Designing a minibinder for osmotically inducible protein C

The starting design is a 68-residue minibinder that lays a short strand and a helix against osmotically inducible protein C from Sporolactobacillus. All structures here are computed, so every effect on binding is a prediction rather than a measurement.

Target sequence: MELIQPSEALELVHANGNWLLDRESGFSPVQLVAASAASCSTYVFEKLLDDRGIPYEMKKVLFEYQLDVYYPNPVSQIDVRFYLKTRDRDCEEIKQVFFQIAENCPVIQSLHPRIKTNAFIVFI

Starting binder sequence: NPDPMKHFEVGGLPTDAAERRRITRESAIFVVRAREEDDGMEFTEEEKDRLVREATERVLAKYDAAHQ

Here is the predicted structure of the unmutated complex.
Amino acid sequence: MELIQPSEALELVHANGNWLLDRESGFSPVQLVAASAASCSTYVFEKLLDDRGIPYEMKKVLFEYQLDVYYPNPVSQIDVRFYLKTRDRDCEEIKQVFFQIAENCPVIQSLHPRIKTNAFIVFI
Amino acid sequence: NPDPMKHFEVGGLPTDAAERRRITRESAIFVVRAREEDDGMEFTEEEKDRLVREATERVLAKYDAAHQ
């Protein structure tokens, strides 16, 4: 993998188009930490649901992060909110799967243990 | 079913009461919009406010009952 800096913004090289690693023109490194956790959690959740044959529609995934107030201001908390459309009869089983996301998510498992990773599920 | 918020439920709610209310309310707002946009339901602004409020209070009451 390659980083280049043809301008003020760093770019992550990709065959389908480089990623701008800058808040103004793309996403900052800290935003990518949060997005990595949110996206990995989403893929894991979907895989676990698919493995059980549970029908669902993932309508939206929102995520937020917080920084520690003390220098160097590391990520302290990442919150992910899943909005699912499902059959009413599946809600309890889906909650069981939902609670298994973190232990099956390589990104969450790679984060420093002090970082609080919270997830919320909203049934539509 | 006449209750458009019948299936609305929120899991994983935080222990902080203010944060719990905020998340629940924001989630209810999203679901009301989904009923209009995806299911073709029509609500006045007053009906949307009522649906959000009632669904939020129901979820929070259920949380309180489970965590006495």

Binder E9 and G11 pair their backbones with target F123 and I121, and E9 also forms a salt bridge with target K95. Along the binder's first helix, S27 rests on target V122, F30 lies against target K60, Y83 and I124, and E26 and D38 form salt bridges with target R81 and K59. Each mutant is made from, and compared with, the best design so far, called the reference.

What happens when the binder takes E9D and F30Q? The mutant ranks lower, and its position on the target is uncertain. Aspartate may be too short to reach target K95, and glutamine lacks the ring that meets target Y83, but the two effects cannot be separated.

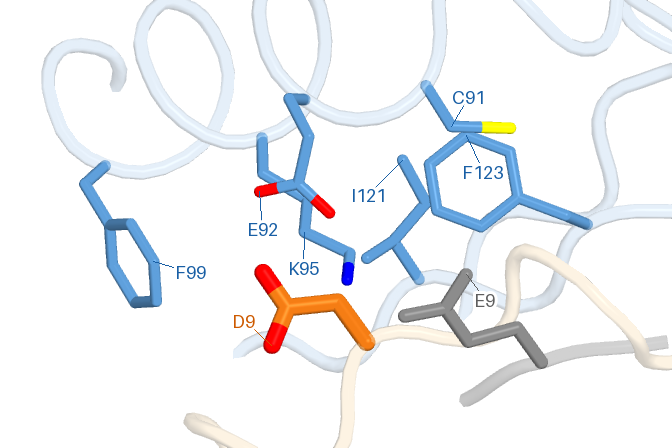
E9D is laid onto the reference pose near target K95 and F123, with the old side chain gray, the new one orange and target residues blue. Only one of the repeated predictions is pictured each time, with dashes for its possible hydrogen bonds; the description keeps to bonds found in a majority of the models.

How does S27Y, in the helix, fare? It is predicted to bind worse, and no reliable bound arrangement emerges. Serine sits directly against target V122, so a tyrosine ring probably lacks room.

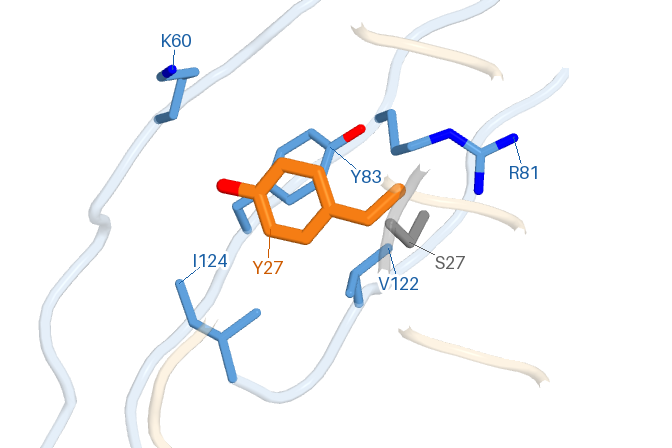
S27Y is shown with target R81, Y83 and V122.

What do F8Y and G12N do in the loops flanking the strand? The ranking is about the same, so the reference stays. Y8 touches target V122 as F8 does. Where glycine only grazes the target, N12 contacts its F98 and F99 and hydrogen-bonds to its A119 backbone. These added contacts bring no clear advantage.

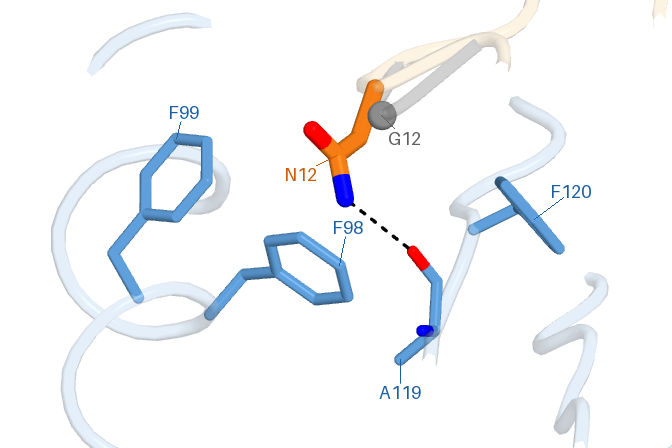
G12N is shown with target F98, F99 and A119.

How does the helix respond to E19T with S27F? The modelled interface deteriorates, and the binder cannot be placed with confidence. E19 has no lasting contact to lose, so crowding near target V122 is the likelier cause, as suspected for S27Y.

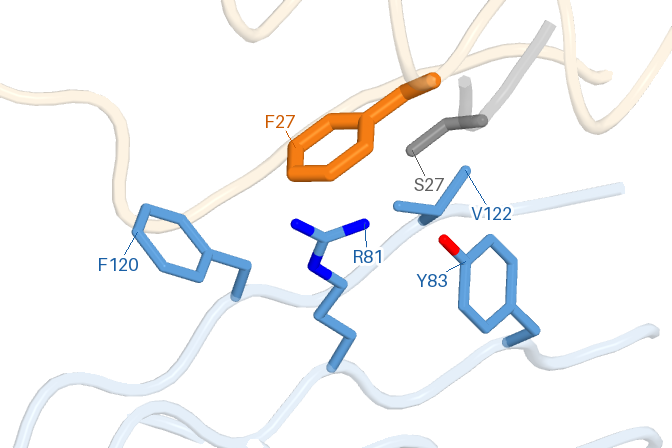
S27F appears beside target Y83, F120 and V122.

What is the effect of V31M? The modelled interaction gets weaker, with no dependable pose. From the helix, valine rests against target I124. Methionine is also hydrophobic, but its longer, more flexible chain may fit this spot poorly.

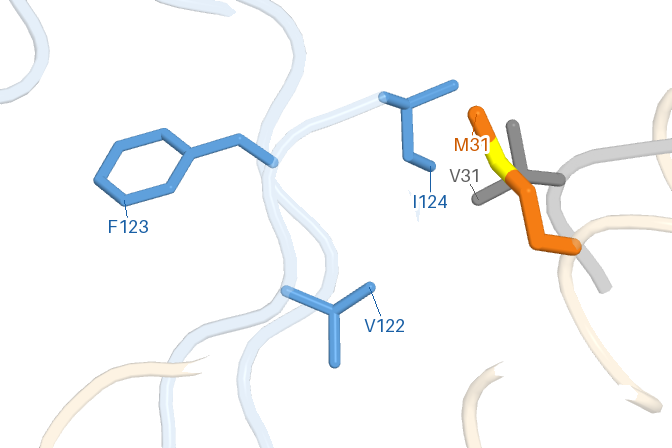
V31M is shown with target V122, F123 and I124.

Where does E9F rank? It comes out about level and is not kept. Phenylalanine preserves the strand pairing and the contacts with target K95 and F123. It gives up the salt bridge to K95 but also removes a negative charge near target E92, and these effects may cancel.

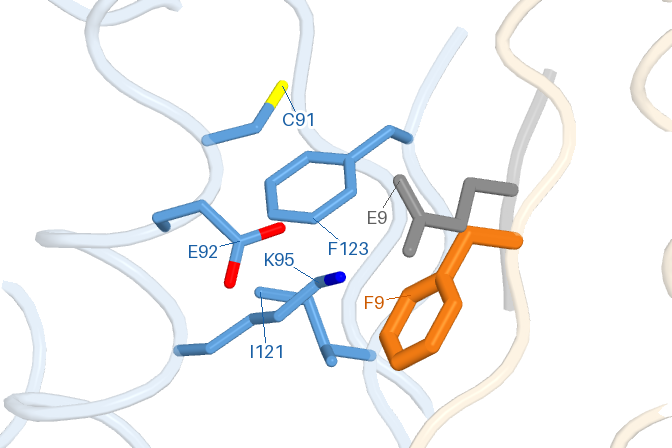
E9F appears among target E92, K95 and F123.

What follows from E26Q and F30V together? Predicted binding is essentially unchanged, and the reference stands. Q26 trades the salt bridge with target R81 for contact with target L62, while V30 keeps target K60 and Y83 but loses I124. The binder also shifts, with H7 replacing E9 as the backbone partner of target F123, which may offset the losses.

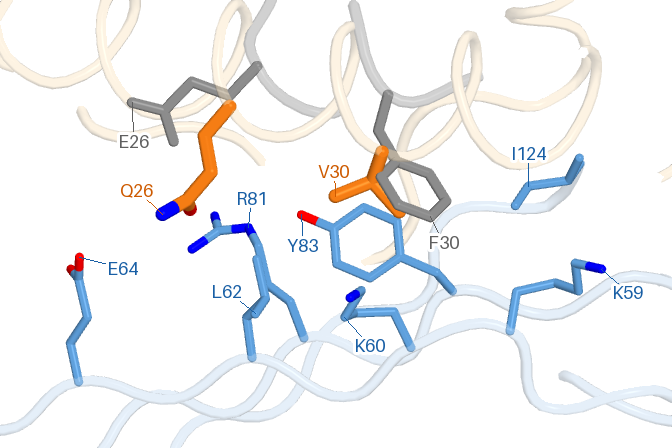
F30V and E26Q are shown with target K60, L62, R81 and Y83.

How do E9R and S27D compare with the reference? This mutant is predicted to bind worse, and its placement is unresolved. Arginine would bring positive charge near target K95, and aspartate would put a charge against the nonpolar target V122. Either could be responsible.

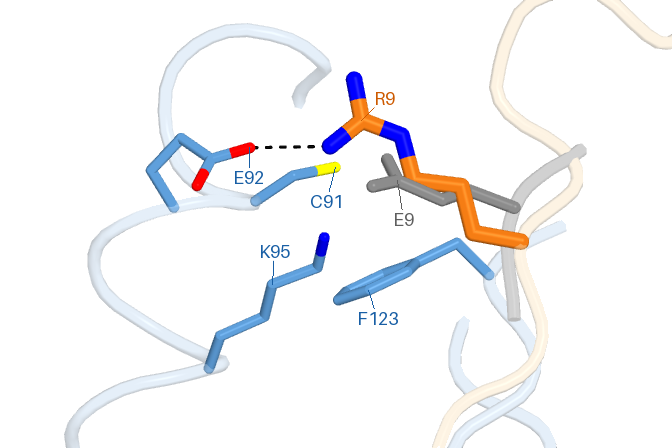
E9R is shown near target E92, K95 and F123.

What about G12Y with I23K? The pair ranks lower and yields no trustworthy complex. Tyrosine may strain or crowd the loop after the strand, while lysine may spoil the helix's hydrophobic contact with target F120.

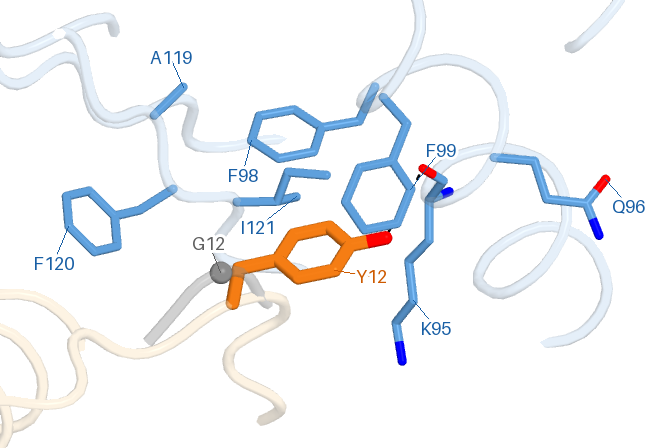
G12Y appears beside target F98, F99, A119 and F120.

What does G11V do within the strand? The mutant is predicted to bind far better and becomes the reference. Glycine offers only a backbone hydrogen bond to target I121. Valine keeps it and adds contacts with target K95, F98 and F123. It probably fills a vacant, largely hydrophobic space, and its branched side chain also suits a strand.

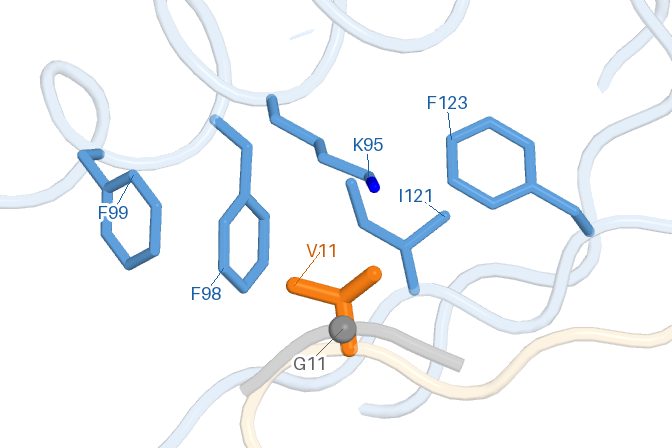
G11V is shown with target K95, F98, I121 and F123.

With V11 in place, how do R22W and F30M fare? The modelled interaction gets much weaker. In the reference, R22 on the helix forms a salt bridge with target E64, which tryptophan merely brushes. M30 keeps target K60 and Y83 and exchanges I124 for L62. The bridge from binder E26 to target R81 also disappears, so lost charge pairing is a plausible cause.

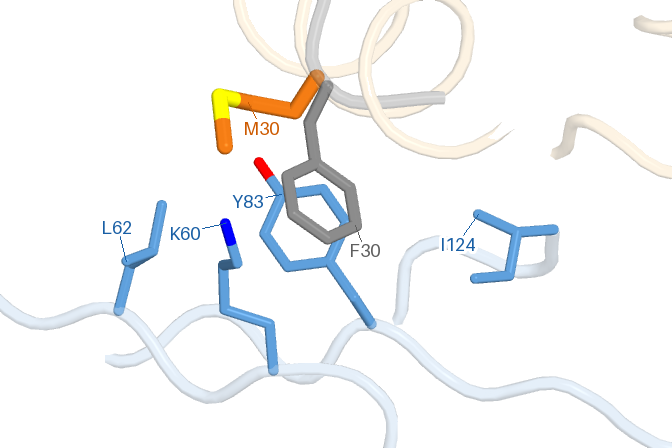
F30M appears with target K60, L62, Y83 and I124.

What comes of A34I and R35L, farther along the helix? The modelled interface improves, and both substitutions join the reference. Alanine makes no consistent contact, whereas I34 reaches target K59, Y83 and I124. L35 largely gives up arginine's contact with target I124. This suggests that nonpolar bulk at 34 helps, though neither substitution is tested alone.

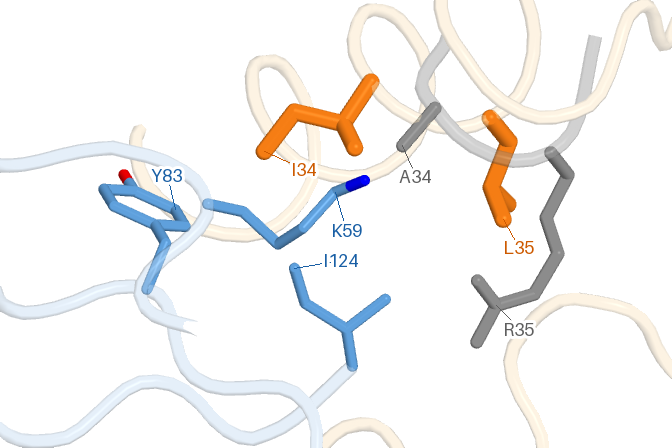
A34I and R35L are shown with target K59, Y83 and I124.

How does this reference take E9F with S27Q? The mutant ranks far lower and has no well-defined pose. E9F alone is neutral in the starting design, which points toward glutamine crowding target V122. However, E9 no longer sits close to target E92, so losing its salt bridge could now cost more.

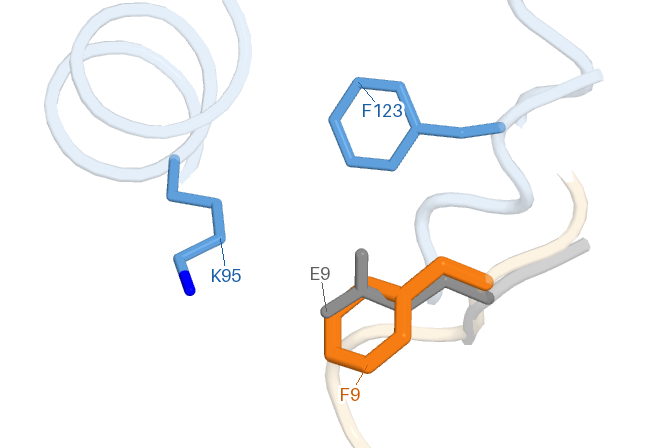
E9F is shown beside target K95 and F123.

What results from E9W and R22K? The mutant is predicted to bind far worse. W9 retains the backbone bond and side-chain contact with target F123 but cannot form the salt bridge with target K95. K22 loses the bridge to target E64 while staying near the positive target R81. Losing both charge pairs may explain the drop.

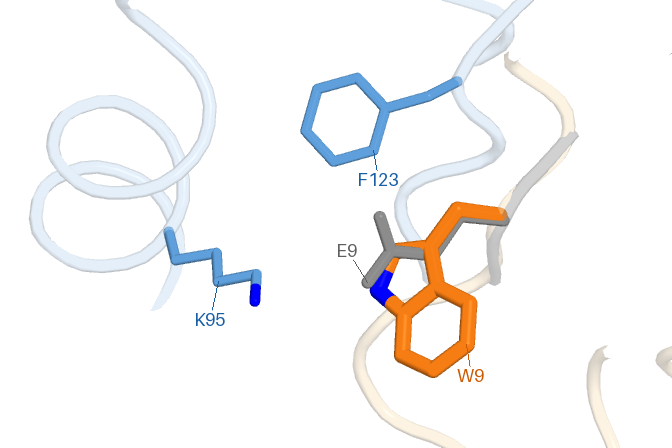
E9W is shown beside target K95 and F123.

Where does L35W leave the design? The modelled interface deteriorates sharply. Tryptophan settles against target I124, which leucine hardly reaches, but the salt bridges from binder R22 to target E64 and from binder D39 to target K85 vanish. The large ring may disturb how the helix sits.

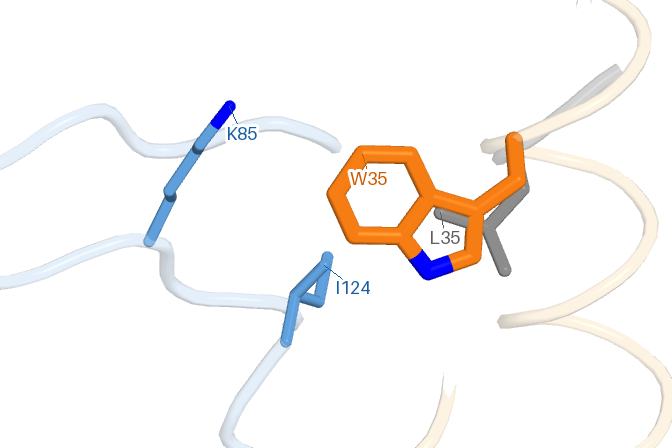
L35W appears with target K85 and I124.

What is the effect of I29S with I34L? The ranking barely moves, and neither substitution is kept. Position 29 makes no sustained contact with either side chain. L34 still meets target Y83 but loses K59 and I124, so those contacts may be dispensable.

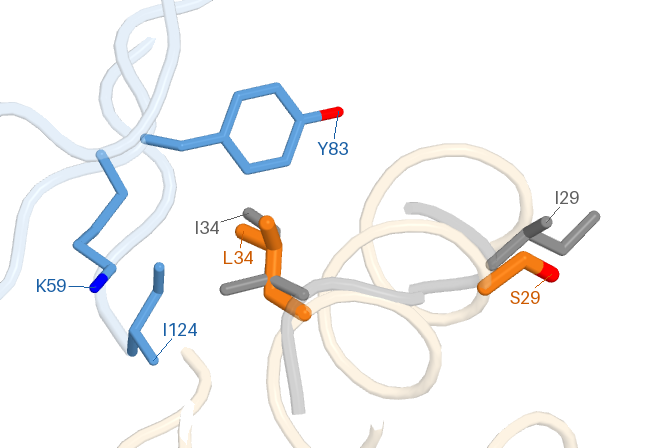
I34L and I29S are shown with target K59, Y83 and I124.

How do F30E and D39E fare? The modelled interaction gets stronger, and the mutant becomes the reference. E30 keeps phenylalanine's contacts with target K60, L62 and Y83 and adds a salt bridge to K60, as does binder E37. E39 preserves aspartate's bridge to target K85. Added negative charge plausibly suits this lysine-rich surface, although the contribution of each substitution is unknown.

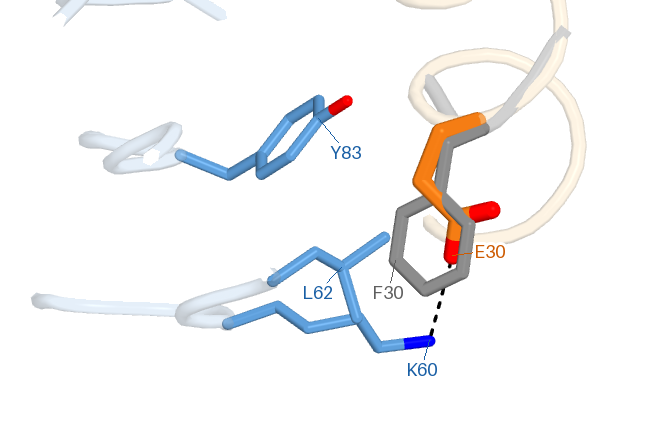
F30E is shown with target K60, L62 and Y83.

The best design overall carries G11V, F30E, A34I, R35L and D39E. It ranks far higher than the start, and its interface is predicted with confidence.

Final binder sequence: NPDPMKHFEVVGLPTDAAERRRITRESAIEVVRILEEDEGMEFTEEEKDRLVREATERVLAKYDAAHQ

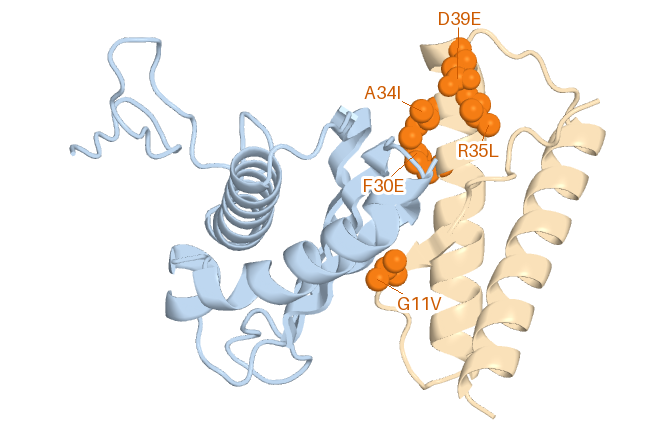
The final complex shows the target in pale blue and the binder in pale orange, with side chains that differ from the start as orange spheres.

Against this target, the predictions favor a binder strand that pairs with target I121 and F123, with a compact hydrophobic side chain such as valine at binder position 11 facing target F98. On the helix, they favor small serine at 27, valine at 31, and isoleucine or leucine at 34, covering target V122, I124 and Y83.

Around that core, they favor complementary charges: acidic binder residues at 30 and 37 for target K60, at 38 for target K59 and at 39 for target K85, plus arginine at 22 for target E64. Binder E9 and E26 pair with target K95 and R81, though each can be replaced in some settings. The changes to avoid are larger side chains at 27, methionine at 31, tryptophan at 35, and combinations that break several salt bridges at once.